The target was the DUF493 domain-containing protein from Helicobacter, possibly a single domain of it.

Target sequence: MQEIEGKPQIDYPTQWEYRIIGKDKKELEEIVKGIFPSSYTLKDGNTSHGGKFVSIVVSTEVASEEERNELFAKLKNHPHISMVL

Starting nanobody, numbered sequentially along the chain: QVQLQESGGGLVQPGGSLRLSCAASGLISNPYLMSWYRQAPGKERELVATTSDNGGKTQYADSVKGRFTISRDNAKNTVSLQMNSLKPEDTAVYYCNLLRAVGYYLVDYWGQGTQVTVSS

All structures here were modeled, so every effect on binding is a prediction rather than a measurement.

The first mutant carried p.Ala101Ile in CDR3, where alanine only grazed the target's Arg19 and Leu85. The mutation was predicted to be harmless but no help, and the parent sequence was kept. Isoleucine packed against target Arg19, Ile21, Met83 and Leu85, while binder Tyr104 lost its backbone hydrogen bond to Arg19. The two effects may have canceled.

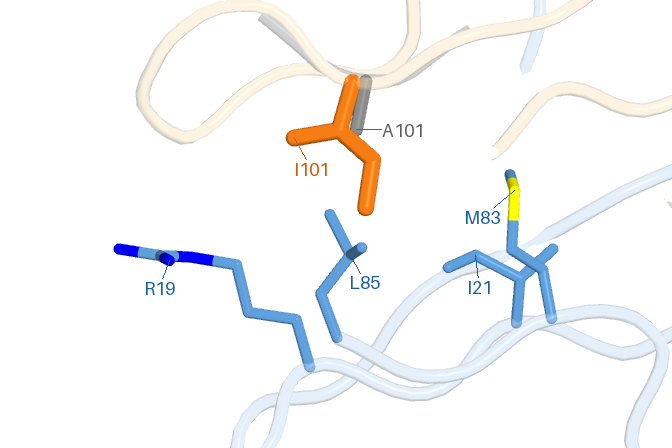
The p.Ala101Ile site with Arg19, Ile21, Met83 and Leu85, showing the old side chain in gray, the new in orange and target residues in blue. Here and below, any dashes link polar atoms that lie close in one sampled model; some don't hold up in repeat predictions, and the text doesn't count them.

Next, p.Pro31Glu in CDR1 was paired with p.Tyr105Lys in CDR3. The proline had rested on the target's Met83 and Leu85, and the tyrosine on its Asn46. The pair brought a predicted loss and was dropped. The mutant could not be placed reliably on the target, leaving it unclear whether either long, charged side chain was a poor fit.

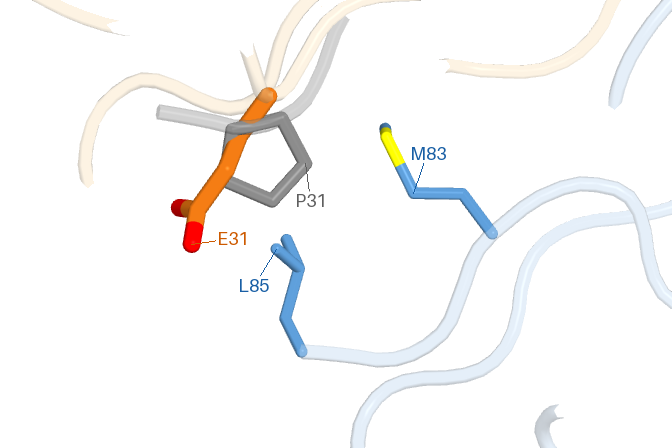
The p.Pro31Glu site beside target Met83 and Leu85.

The mutations p.Asp53Gly and p.Leu99Phe replaced a CDR2 aspartate that formed a salt bridge with target Lys76 and a CDR3 leucine that packed on target Ser48 and Phe53. This mutant was predicted to be harmful and was set aside. Its binding mode was uncertain. Glycine may have loosened the loop, or phenylalanine may have crowded the leucine's space.

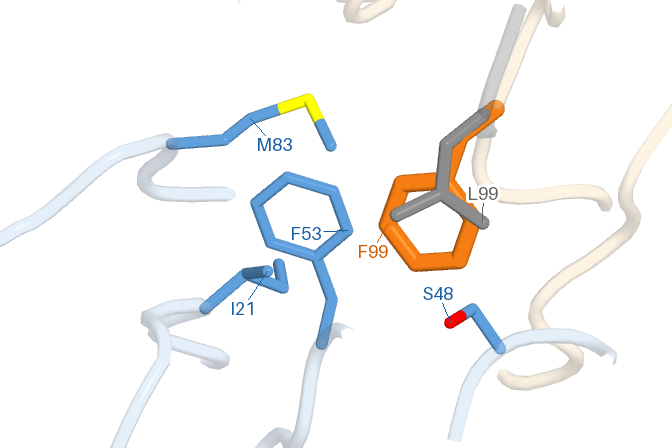
The p.Leu99Phe site with target Ile21, Ser48, Phe53 and Met83.

Another mutant combined p.Gln59Asp with p.Tyr105Asn. The CDR2 glutamine had packed against and hydrogen-bonded to the target's Lys23, while the tyrosine lay on its Asn46. A predicted gain made this the parent sequence. Asp59 formed a salt bridge with Lys23, and Asn105 a hydrogen bond with Asn46. Each plausibly complemented its partner better, charge to charge and amide to amide, though their contributions could not be separated.

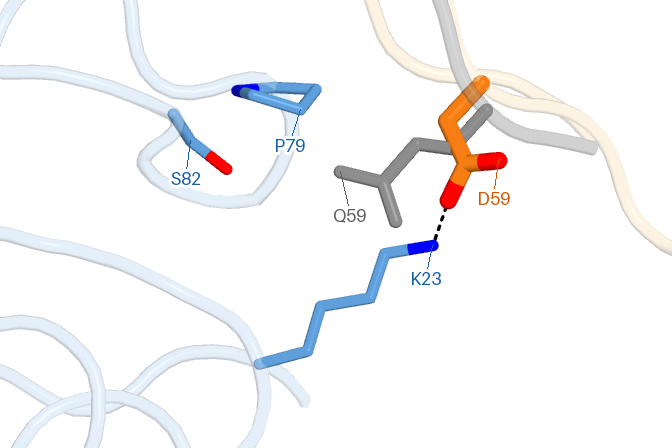
The p.Gln59Asp site with target Lys23, Pro79 and Ser82.

Tyrosines were introduced by p.Leu33Tyr and p.Lys57Tyr. In CDR1, Leu33 had packed on the target's Phe53, Ser82 and Met83. In CDR2, Lys57 had hydrogen-bonded to the target backbone at Lys76, His78 and Ile81. The result was a large predicted loss, and neither mutation was retained. No dependable pose emerged. A lysine ammonium group can donate to several backbone carbonyls at once, which tyrosine cannot, and a ring may also have been too bulky at position 33.

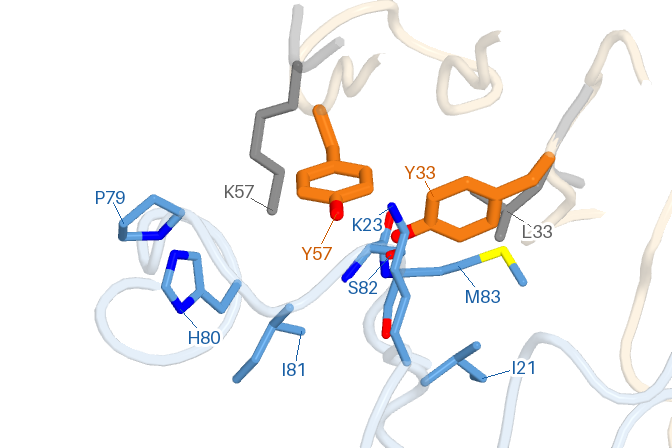
The p.Lys57Tyr and p.Leu33Tyr mutant laid onto the parent's pose, near target Ile21, Lys23, Ile81, Ser82 and Met83.

The same leucine was changed by p.Leu33Ile, alongside p.Asp108Ser. The CDR3 aspartate had lain against target Ser48 and His49 and hydrogen-bonded to the His49 backbone. Together they were predicted to be harmless, with no advantage, so the parent sequence stood. Ile33 kept the leucine's contacts and added target Ile21, whereas Ser108 hardly reached its neighbors. Binder Asp53 also met target Met83, and binder Trp110 met Gly50. The extra packing may have offset the lost hydrogen bond.

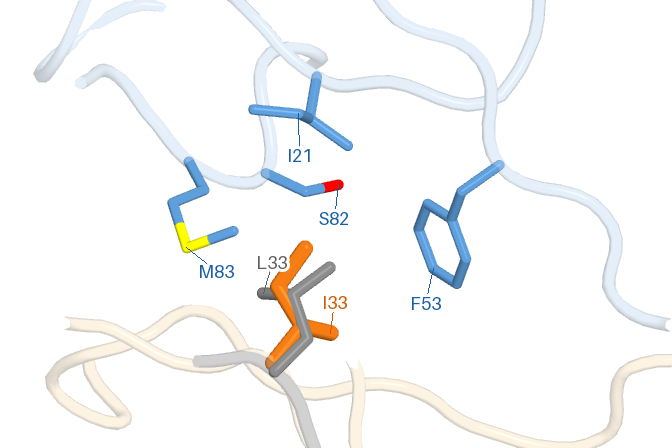
The p.Leu33Ile site with target Ile21, Phe53, Ser82 and Met83.

With p.Leu33Glu and p.Asp108Leu, the leucine on target Phe53 and Met83 became acidic, and the aspartate at target His49 became nonpolar. This was predicted to be very harmful, and the mutant was discarded. The model gave no trustworthy placement. Burying a carboxylate against hydrophobic residues is costly, which made Glu33 a reasonable suspect, although Leu108 could have contributed.

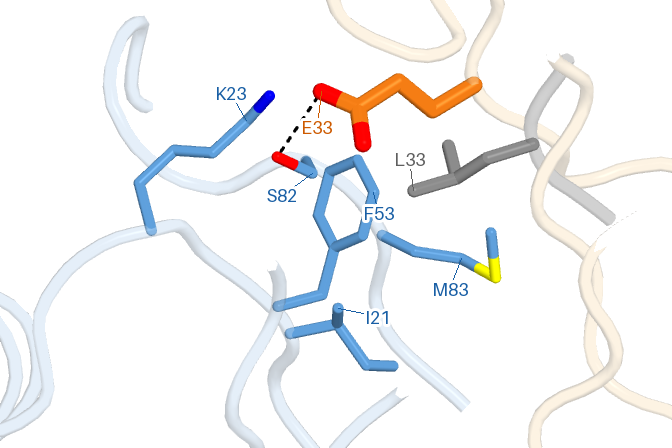
The p.Leu33Glu site with target Ile21, Lys23, Phe53, Ser82 and Met83.

Within CDR3, p.Leu99Ala shortened the side chain touching target Ser48 and Phe53, while p.Asp108Glu lengthened the one bonded to the His49 backbone. A predicted loss left the parent sequence in place. The pose was unresolved, but alanine might have left a gap over Phe53, and glutamate might have overshot the backbone.

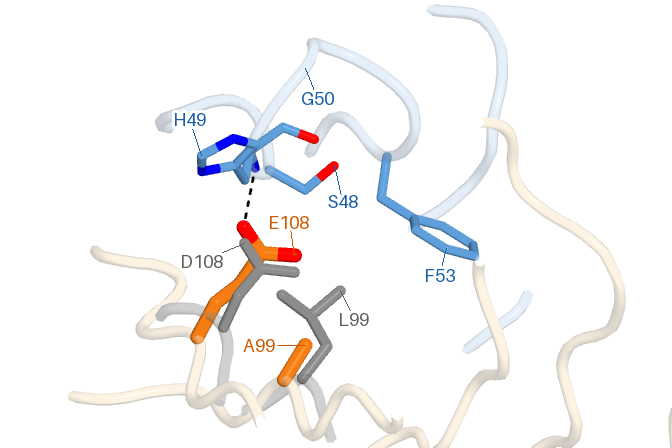
The p.Asp108Glu and p.Leu99Ala sites with target Ser48, His49, Gly50 and Phe53.

The pair p.Lys57Val and p.Leu106Gln removed the lysine's hydrogen bonds to the target backbone and a CDR3 leucine that packed on target Ser48, Val54 and Ser55. The predicted loss was large, and both were abandoned. Without a credible pose, the explanation rested on chemistry: valine has no side-chain donor, and glutamine would put a polar amide where leucine had packed.

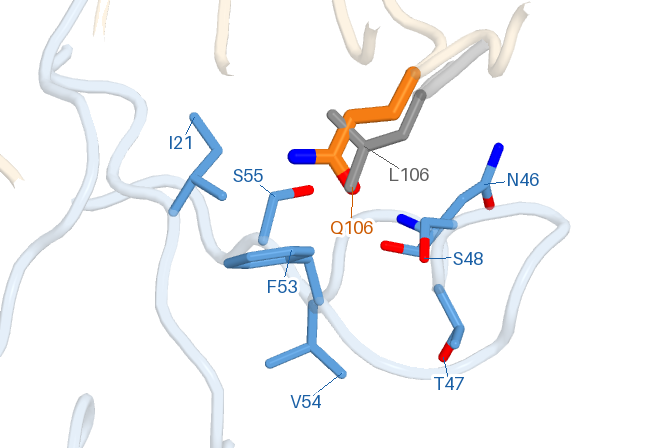
The p.Leu106Gln mutant laid onto the parent's pose, with target Ile21, Ser48, Phe53, Val54 and Ser55.

In CDR2, p.Thr50Arg was tested with p.Asp59Glu. Threonine had sat against the target's Phe53, and aspartate had paired with its Lys23. The combination was predicted to be strongly harmful and went no further. Its position on the target was uncertain. Since glutamate preserved the charge, the bulky arginine near target Lys23 and Lys52 seemed the likelier cause, but neither mutation was tested alone.

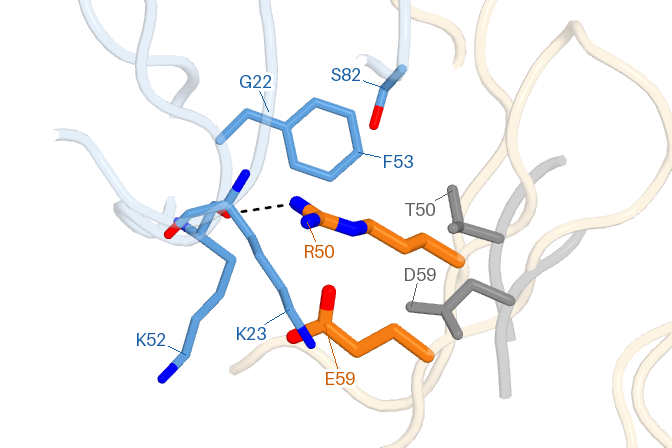
The p.Thr50Arg and p.Asp59Glu sites with target Lys23, Lys52, Phe53 and Ser82.

One mutant revisited p.Ala101Ile together with p.Pro31Asp. Alanine had been in faint contact with target Arg19 and Leu85, and proline had packed on Met83 and Leu85. The pair was predicted to be helpful and entered the parent sequence. Ile101 packed on Arg19, Ile21 and Leu85, while Asp31 kept only Leu85. Binder Asp53 gained contact with Met83. At target Asn46, binder Leu106 gained packing and a backbone hydrogen bond as Asn105 lost its own bond. Isoleucine alone had made no difference in the starting sequence, so the benefit may have depended on Asp31 or on the changed background.

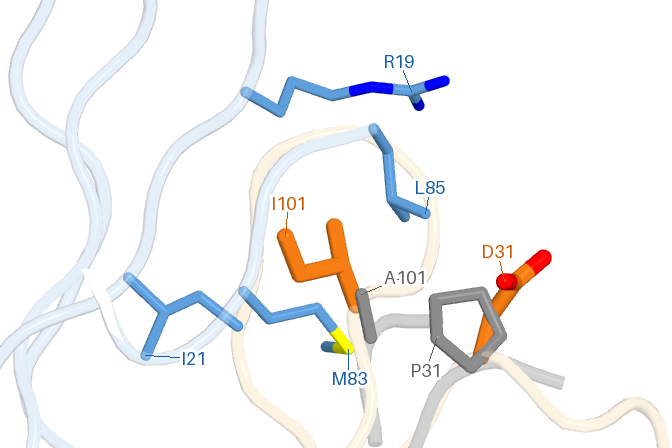
The p.Ala101Ile and p.Pro31Asp sites with target Arg19, Ile21, Met83 and Leu85.

Larger aromatic residues came with p.Tyr32Trp and p.Leu99Phe. The CDR1 tyrosine had just brushed target Met83, and the leucine had packed on Ser48 and Phe53. A large predicted loss ruled the mutant out, and it had no well-defined pose. Phe99 had again appeared in a losing mutant, which suggested limited room there without clearing the tryptophan.

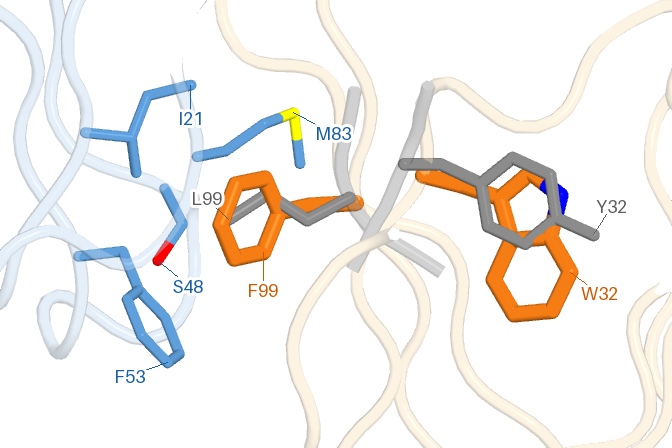
The p.Leu99Phe and p.Tyr32Trp sites with target Ile21, Ser48, Phe53 and Met83.

The single mutation p.Asn54Asp altered a CDR2 residue that barely reached the target's Lys76. It gave a predicted gain and was carried forward. Asp54 formed a salt bridge with Lys76, so adding charge at almost unchanged size was the probable reason. CDR3 contacts shifted too. Binder Tyr104 gained packing on target Lys43 and a backbone hydrogen bond to Ser55, and Asn105 took over packing on Asn46 from Leu106.

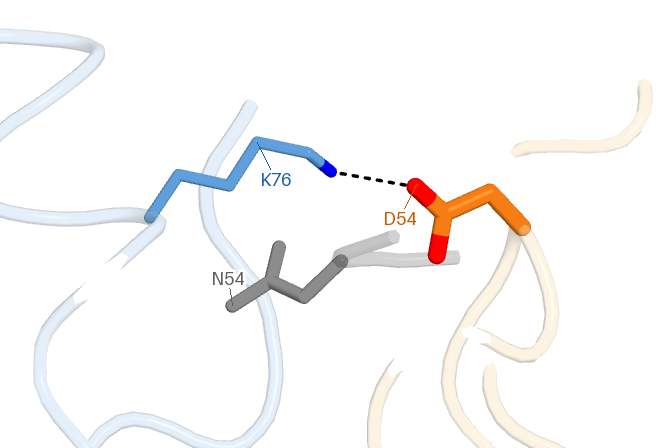
The p.Asn54Asp site beside target Lys76, with the old binder laid onto the new pose.

Next came p.Thr50Ile with p.Leu106Val. Threonine had touched target Phe53, while leucine packed across Ile21, Ser48, Phe53, Val54 and Ser55 and bonded to Asn46 through its backbone. The mutant was predicted to be very harmful and was not kept. Ile50 still touched Phe53. Val106 retained the backbone bond but packed only on Asn46 and Ser48, and the binder's framework lost the contacts of Leu47 with target Lys52 and Trp110 with Gly50. Valine was probably too short to fill the site, though Ile50 may also have disturbed the fit.

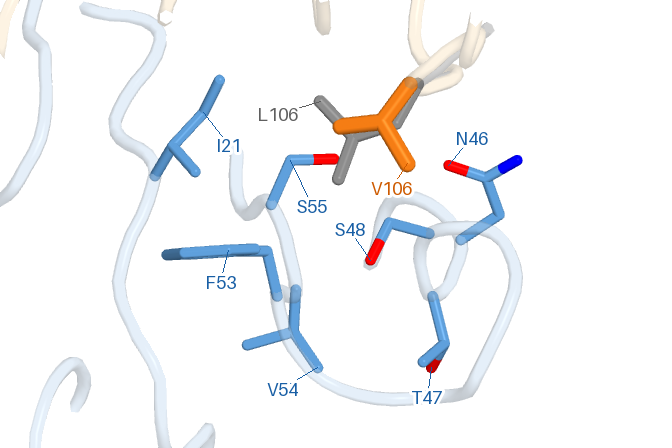
The p.Leu106Val site with target Ile21, Asn46, Ser48, Phe53, Val54 and Ser55.

On its own, p.Tyr104His replaced a CDR3 tyrosine that hydrogen-bonded to target Glu17 and Lys43, packed on Lys43 and Val57, and made a backbone hydrogen bond to Ser55. The mutation was predicted to be harmful, so tyrosine stayed. Histidine exchanged all of these contacts for a hydrogen bond to target Arg19. The more polar ring perhaps failed to settle on Val57 and hold the loop against Ser55.

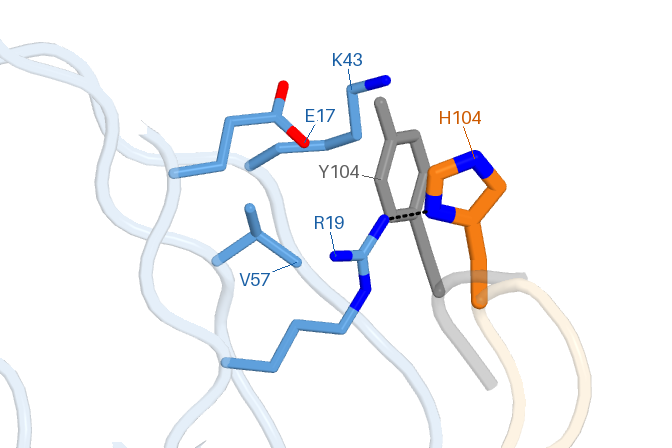
The p.Tyr104His site with target Glu17, Arg19, Lys43 and Val57.

Acidic residues were added by p.Lys57Glu and p.Gly103Asp. Lysine had bonded to the target backbone at Lys76, His78 and Ile81, and the CDR3 glycine had made a backbone hydrogen bond to target Arg19. The parent sequence was retained after a large predicted loss. No convincing complex was obtained. Glutamate would likely be repelled by the carbonyl oxygens that suited lysine, and any side chain at position 103 might strain the loop.

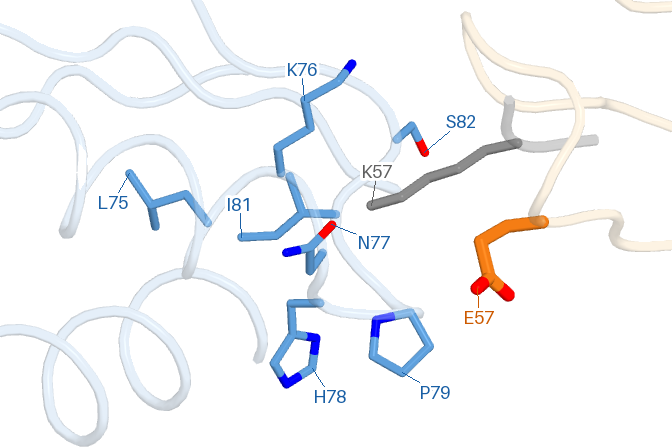
The p.Lys57Glu site with target Lys76, His78, Pro79 and Ile81.

The mutations p.Asp53Asn and p.Tyr104Ile were made together. Aspartate had paired with target Lys76 and packed on Met83, while tyrosine contacted Glu17, Lys43, Ser55 and Val57. They were predicted to be helpful and were adopted. Asn53 kept Met83 but gave up the salt bridge, leaving Lys76 to binder Asp54. Ile104 lost Glu17 and Lys43 but, unlike histidine, preserved the Val57 packing and the backbone bond to Ser55. Binder Ser52 gained contact with Met83, and Ile101 lost Leu85. These contacts did not readily explain the gain, although removing a charge next to Asp54 or placing an aliphatic group on Val57 could have helped.

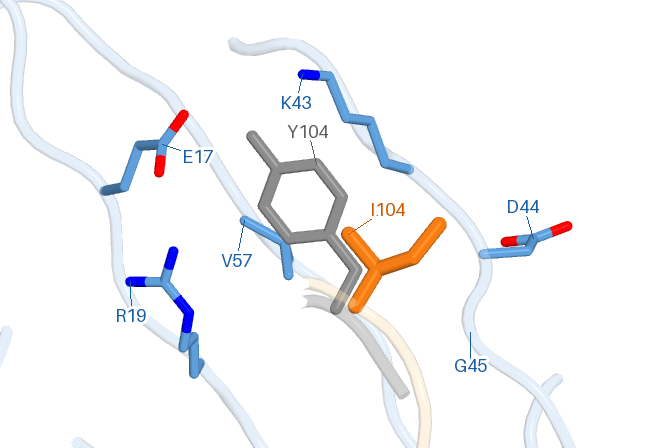
The p.Tyr104Ile site with target Glu17, Arg19, Lys43 and Val57.

That mutant was the best overall, carrying p.Pro31Asp, p.Asp53Asn, p.Asn54Asp, p.Gln59Asp, p.Ala101Ile, p.Tyr104Ile and p.Tyr105Asn. It showed a large predicted gain over the starting nanobody, with moderate confidence in the modeled interface.

Final sequence: QVQLQESGGGLVQPGGSLRLSCAASGLISNDYLMSWYRQAPGKERELVATTSNDGGKTDYADSVKGRFTISRDNAKNTVSLQMNSLKPEDTAVYYCNLLRIVGINLVDYWGQGTQVTVSS

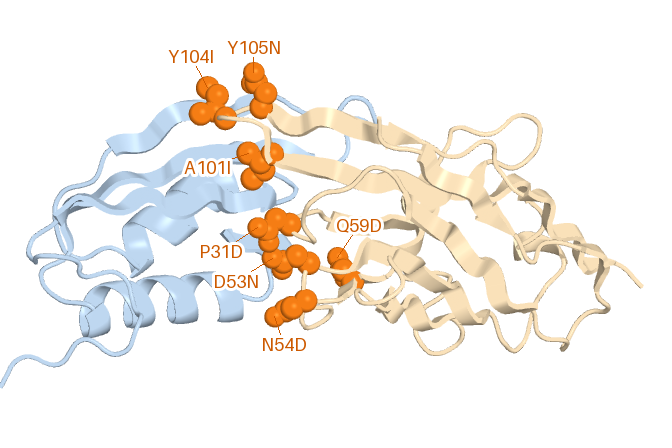
The final complex, with the target in pale blue, the binder in pale orange and side chains that differ from the start as orange spheres.

The predictions favored medium-sized aliphatic side chains over the target's hydrophobic surface around Ile21, Phe53 and Met83: leucine or isoleucine at binder position 33, and leucine at 99 and 106. Isoleucine was accommodated at 101, against target Arg19 and Ile21, and at 104, against Val57. Around this core, they favored aspartates at binder positions 54 and 59, facing target Lys76 and Lys23. Binder Lys57 appeared important for its bonds to the target backbone, as every mutant lacking it suffered a large predicted loss. The best design also kept Thr50 on target Phe53, Asn105 on Asn46, and hydrogen bonds through the CDR3 backbone at positions 103, 104 and 106.

The predictions disfavored histidine at binder position 104. They also argued against aromatic bulk at 33 or 99, charged residues at 33 or 50, shorter side chains at 99 or 106, and a polar one at 106. Those warnings were less certain, because each came from paired mutations, most without a reliable pose.